Mutating a nanobody against an oomycete histone acetyltransferase

The target is a histone acetyltransferase from Oomycota, or possibly one domain of it: MDRDSFVGMDVDGAGATPGGSRGAHEEKFRVYNDALLHAAACQESSCQAHSGRCHKVKASIDHFVRCYGPRRRSSPIESCDSCSKIWGLLCFHAKTCATPFGQHCVVSQCDYLREKIARKRERDQAELRQARERLQTKLEEWPVERRVAQVEADRQHVLQLIAEIQAERARRQ

The starting nanobody, numbered sequentially along its chain, is: QLQLVESGGGLVQAGGSMRLSCAASRNISTLLMGWHRQAPGKQRELVAKIRGTSTTYADSVKGRFTISRDNTKNTVYLQMNSLKVEDTAVYYCAALSRSELRIYWGQGTQVTVSS

Here is the predicted structure of the unmutated complex.
Amino acid sequence: MDRDSFVGMDVDGAGATPGGSRGAHEEKFRVYNDALLHAAACQESSCQAHSGRCHKVKASIDHFVRCYGPRRRSSPIESCDSCSKIWGLLCFHAKTCATPFGQHCVVSQCDYLREKIARKRERDQAELRQARERLQTKLEEWPVERRVAQVEADRQHVLQLIAEIQAERARRQ
Amino acid sequence: QLQLVESGGGLVQAGGSMRLSCAASRNISTLLMGWHRQAPGKQRELVAKIRGTSTTYADSVKGRFTISRDNTKNTVYLQMNSLKVEDTAVYYCAALSRSELRIYWGQGTQVTVSS
């Protein structure tokens, strides 16, 4: 399997919990992330660690491979709830992984996902910086030009008032 | 990358025995290794799998087939005894890697059981 087969999969939205309470769903991800870290090195087929969550995570990964793997080019991951959940967990882990940069993490695809997330964030930040620079340039140009025009309009208005006053004085004396 | 190459298939009489081998191009100690088979006109089905110390068999082969592995040779075996005509199929070796999120398949080896 080449790692390019995950090209195009969403990593920013994965690990977010659609609907429901954020606190309760985030805690569930944290609990399952602890089980995932244990499971990544566990070879026990009926492991009861983490209240049985170790074997559940391993089974979910096995399901993902058999379900989404063959269909990744033809259907979205969202067509299977179980696949979406385990992918979300893997992305949640990668976003929060404590493994130092450049070191290998034993969690499935974590090294790849951390790099993909970092590159996407760098691209997004560069685009945001560029957009800010463009906006700032336009604002500086607009406020100065608009102020000069307003000052000139105000000046013409005052001159008109002076002329009206002078004309009225001339009619009286 | 992981390559799997099956060998040991061929023609055998009913009641006979045959041993299939699957040589892997790298270490298999952490992988879920298995044998599947596909008879003409039928869907591919699991025959046997092994992970860690745990083995699982399809009901149709229990007591007759044994899966084993030799991690030092990166090889998985399927010992098939008391063969029946209905065991005729192409047998495929498979390896599932949780770390890579991927399943690898061999090209298959034909097993033909004659009456």

Every structure and binding outcome here comes from computation, and none from experiment.

Q: Would the T30K+R98Y mutant hurt the binder's grip on the target?

A: Yes, it is predicted to weaken binding. In the starting design, R98 in the binder's CDR3 loop lies against target K58 and I61, forms a salt bridge with D62 and makes a backbone hydrogen bond to S108. The mutant docks differently, with Y98 against target Q136 and hydrogen-bonded to E140. In CDR1, T30 only grazes target Q43, and K30 finds no lasting partner. This pair alone cannot tell us which mutation is responsible.

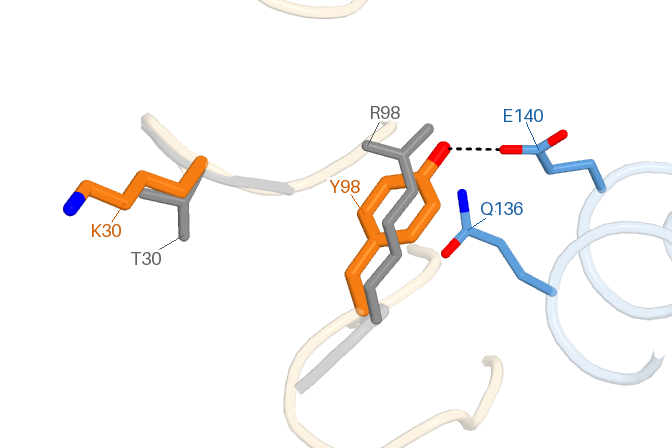
R98Y and T30K near target Q136 and E140, with the old binder laid onto the new pose, old side chains gray, new ones orange and target residues blue. In every panel, a dashed line is a polar contact in that particular model; the text goes by what most predictions agree on, which may be fewer bonds.

Q: Does R98L+R102D reduce the binder's affinity for the target?

A: Yes, predicted affinity falls sharply, and no reliable bound arrangement emerges. Leucine cannot reproduce R98's salt bridge with target D62, and aspartate replaces an arginine that touches target M1 and hydrogen-bonds to its backbone. Either change could contribute.

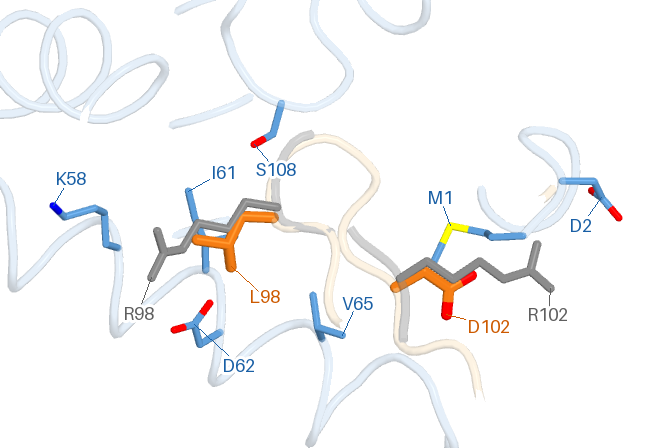
R98L and R102D laid onto the earlier pose, near target M1, K58, I61, D62 and S108.

Q: What effect does R98Y alone have on affinity?

A: Computed affinity decreases. The binder again shifts, and Y98 meets target Q136 and E140, so this mutation is enough to cause the move without T30K. Arginine probably suits the original site because its long stem can rest on I61 while its positive tip pairs with D62, a combination tyrosine lacks.

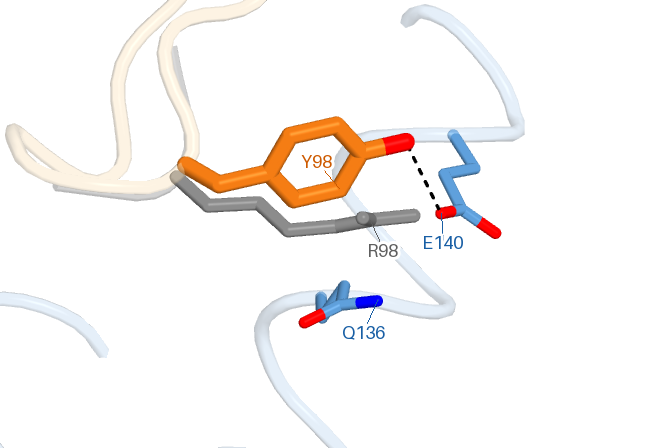
R98Y beside target Q136 and E140, with the old binder laid onto the new pose.

Q: Would R102P loosen the binder's hold?

A: Yes, modelled binding is much weaker, with no convincing placement on the target. The arginine that contacts target M1 is gone, but proline also restricts the backbone and removes its amide hydrogen. A distorted CDR3 is therefore a plausible cause.

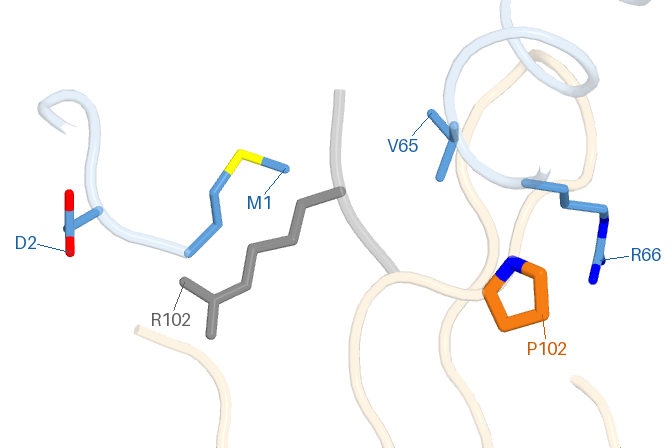
R102P laid onto the earlier pose, near target M1, D2, V65 and R66.

Q: Does L101Y+Y104I lower affinity?

A: Yes, predicted affinity drops steeply, and the docking becomes uncertain. Binder L101 nestles among target F6, F64, L90, S108 and Q109, whereas Y104 has no stable target contact. A larger, more polar tyrosine may fit poorly in that mostly hydrophobic pocket, though an effect of Y104I on the loop cannot be excluded.

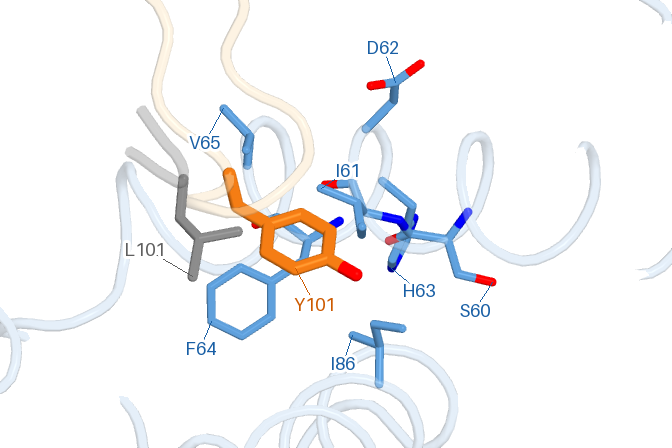
L101Y laid onto the earlier pose, near target I61, F64, V65 and I86.

Q: How does E100R affect affinity?

A: Computed affinity decreases greatly, leaving no trustworthy pose. Binder E100 makes a backbone hydrogen bond to target Q109, which arginine could in principle keep, so the contacts do not explain the loss. Reversing the charge in a loop that already carries R98 and R102 may be unfavorable.

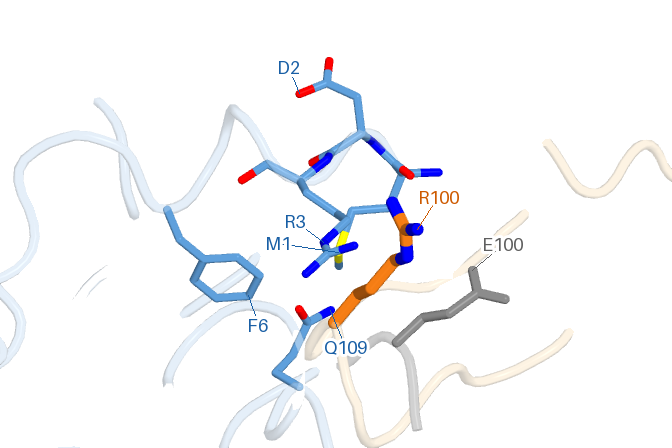
E100R laid onto the earlier pose, near target M1, D2, R3, F6 and Q109.

Q: Would R51F hurt the binder's grip?

A: No, it is predicted to improve it. In CDR2, R51 gives up a salt bridge with target D62, and F51 settles against Q43 and S45 in a target loop. Binder S54 gains a hydrogen bond to S45, while L101 loses touch with target F64. The ring seems to offer that loop a useful packing surface, worth more than a second arginine on D62. R51F is carried forward in the best design so far.

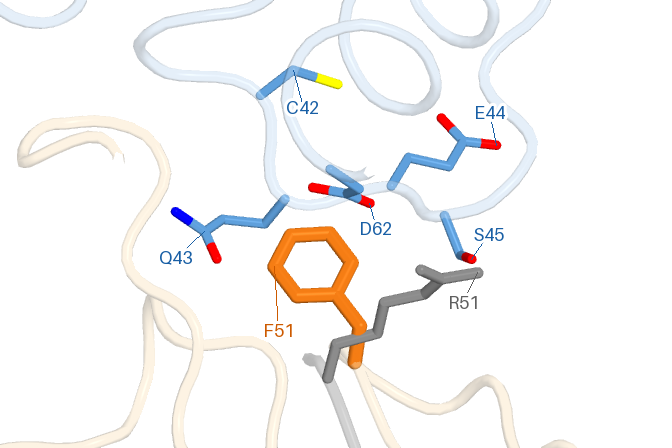
R51F with target C42, Q43, E44, S45 and D62.

Q: Does adding G52S+R98D reduce affinity?

A: Yes, predicted affinity is far lower, and the mutant cannot be placed with confidence. Aspartate at 98 would put a negative charge near target D62, where arginine supplies a positive one, so repulsion is a reasonable guess. Binder G52 only brushes target Q43, but losing its flexibility could matter too.

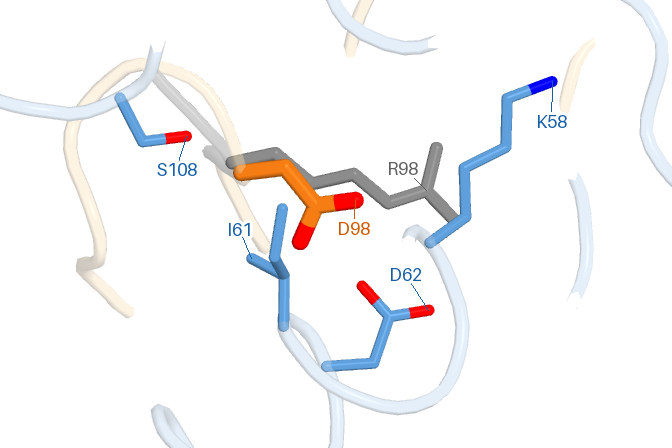
R98D laid onto the earlier pose, near target K58, I61, D62 and S108.

Q: What does S99Q+I103L do to affinity?

A: Modelled affinity increases. Binder Q99 keeps serine's backbone-to-backbone hydrogen bond with target Q109 and adds a hydrogen bond to H104, presumably through its longer reach. I103 rests on target V65, whereas L103 only skims V65 and R66. Binder L101 also regains target F64. The new bond is an appealing explanation, but neither mutation is tested alone. Both join R51F in the best design so far.

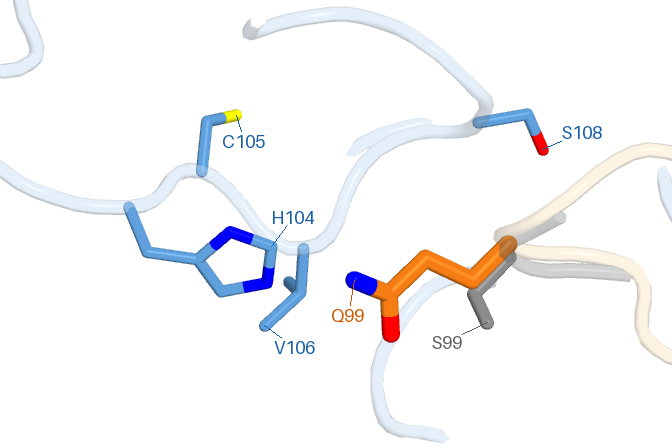
S99Q with target H104, C105, V106 and S108.

Q: Would R98Y+Q99S weaken the binder's hold?

A: Yes, by a large margin in the prediction. Y98 once more trades arginine's site around target D62 for Q136 and E140 in a different pose. The restored S99 has no steady partner, so the bonds to target H104 and Q109 disappear. The shift matches that of R98Y alone, although the reversion may add to the damage.

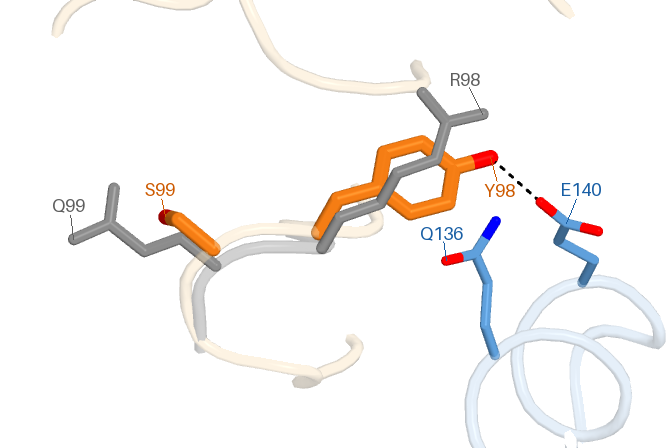
R98Y and Q99S with target Q136 and E140, the old binder laid onto the new pose.

Q: Does R102E reduce affinity?

A: No, predicted affinity seems steady. In the best design so far, R102 makes only glancing contact with target D2 and V65. E102 forms a salt bridge with target R72, but brings no clear gain and is not kept. Tolerance of a reversed charge suggests that this side chain contributes little here.

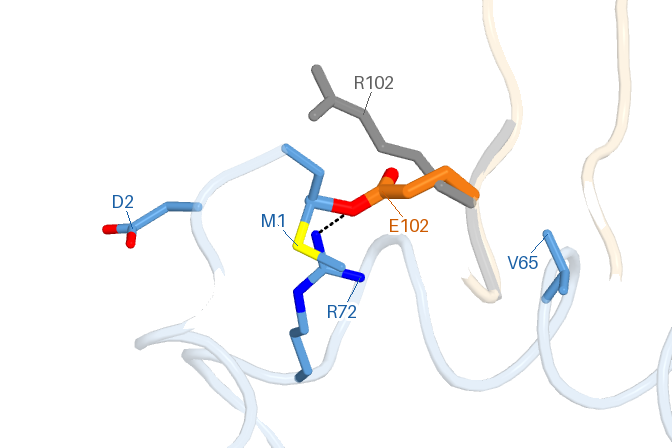
R102E with target M1, D2, V65 and R72.

Q: What is the effect of L103D on affinity?

A: There is no discernible effect on computed affinity. Where L103 lightly touches target V65 and R66, D103 sits against V65 and forms a salt bridge with R66. The cost of stripping water from the charged groups may cancel the benefit. L103 stays.

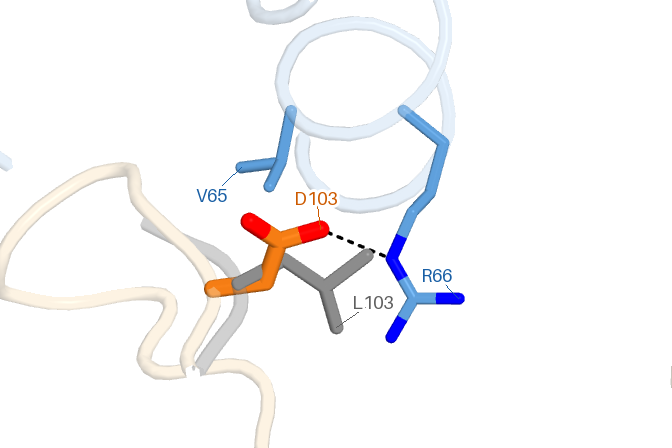
L103D with target V65 and R66.

Q: Would F51T+S54L hurt the binder's grip?

A: Yes, binding is expected to weaken. F51's contact with target Q43 is lost, and T51 instead touches S45 and makes a backbone hydrogen bond to it. L54 also lies against S45, but cannot make serine's side-chain hydrogen bond. Meanwhile, binder R98 comes close to the like charge of target K58. Any of these changes might contribute, and neither mutation is kept.

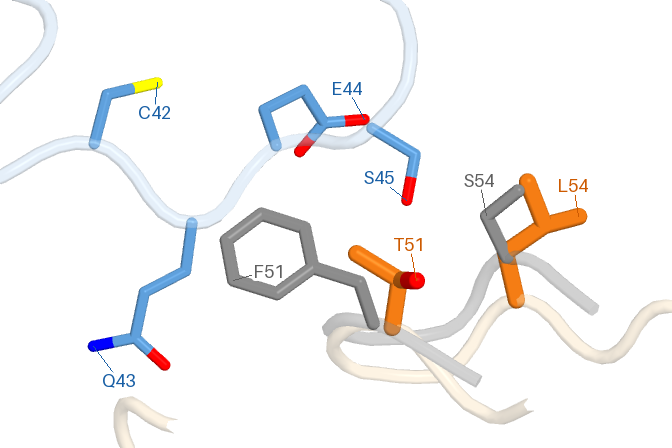
F51T and S54L with target C42, Q43, E44 and S45.

Q: Does R102Y lower affinity?

A: No, modelled affinity is about the same. Tyrosine leans on target M1 in place of arginine's faint contacts with D2 and V65. A chain end is often mobile, which may be why packing there earns little. R102 remains.

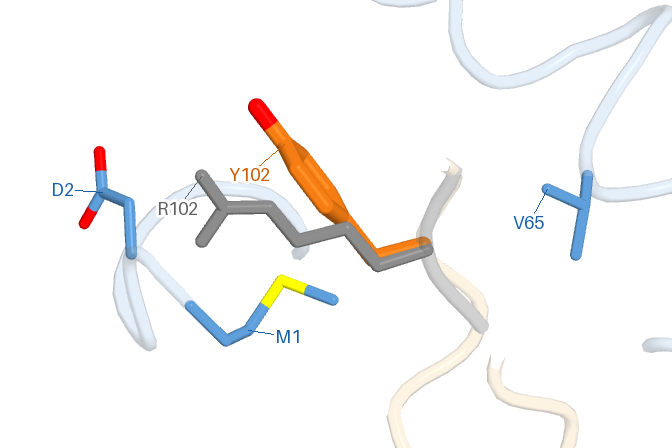
R102Y with target M1, D2 and V65.

Q: How does R102N affect affinity?

A: Predicted affinity shows no clear change. N102 exchanges arginine's light contacts for packing against target M1 and a hydrogen bond to its backbone. Elsewhere, binder F51 gains a backbone hydrogen bond to target S45 as S54 loses its bond to that residue. The exchanges appear to balance, and the mutation is not adopted.

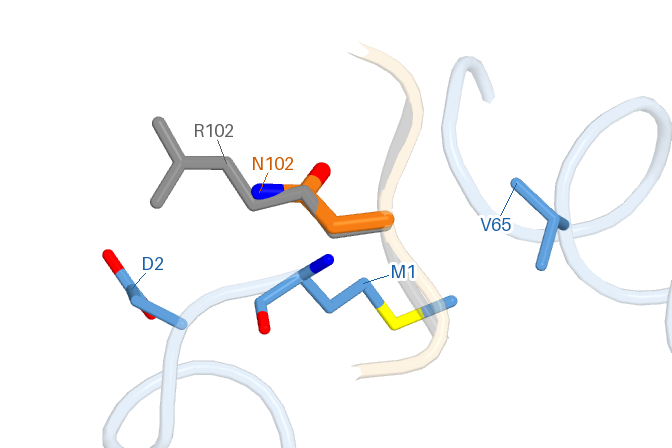
R102N with target M1, D2 and V65.

The best design overall carries R51F+S99Q+I103L, has a confidently modelled interface and is predicted to bind better than the start: QLQLVESGGGLVQAGGSMRLSCAASRNISTLLMGWHRQAPGKQRELVAKIFGTSTTYADSVKGRFTISRDNTKNTVYLQMNSLKVEDTAVYYCAALSRQELRLYWGQGTQVTVSS

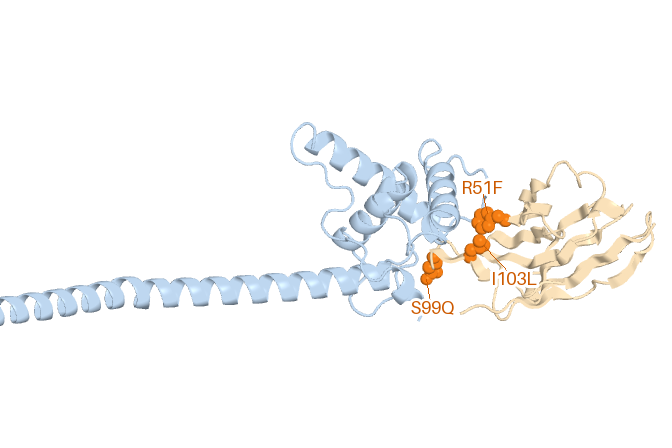
The whole final complex, with the target pale blue, the binder pale orange and the side chains changed by R51F+S99Q+I103L as orange spheres.

What, then, does this target want from a binder? The predictions favor an interface carried by CDR3. Binder L96 lies across the helical target residues D62, V65 and R66, while L101 fills the site formed by F6, F64, V65, L90, S108 and Q109. Leucine appears to suit both places, though L96 is never varied and L101 changes only alongside another mutation. Position 98 favors arginine, long and positive, to pack against target K58 and I61 and pair with D62. Binder Q99 and E100 hold target Q109 through backbone hydrogen bonds, and the glutamine also reaches H104. In CDR2, the predictions favor an aromatic F51 against target Q43, with a small polar S54 bonding to S45.

The predictions argue against replacing R98, since every mutant that does so fares worse. They also disfavor arginine at 100, proline at 102, and the pairs L101Y+Y104I and F51T+S54L. There is more freedom at 102, which accepts glutamate, tyrosine or asparagine, and at 103, which accepts aspartate, but the extra contacts these residues make bring no clear gain in predicted binding.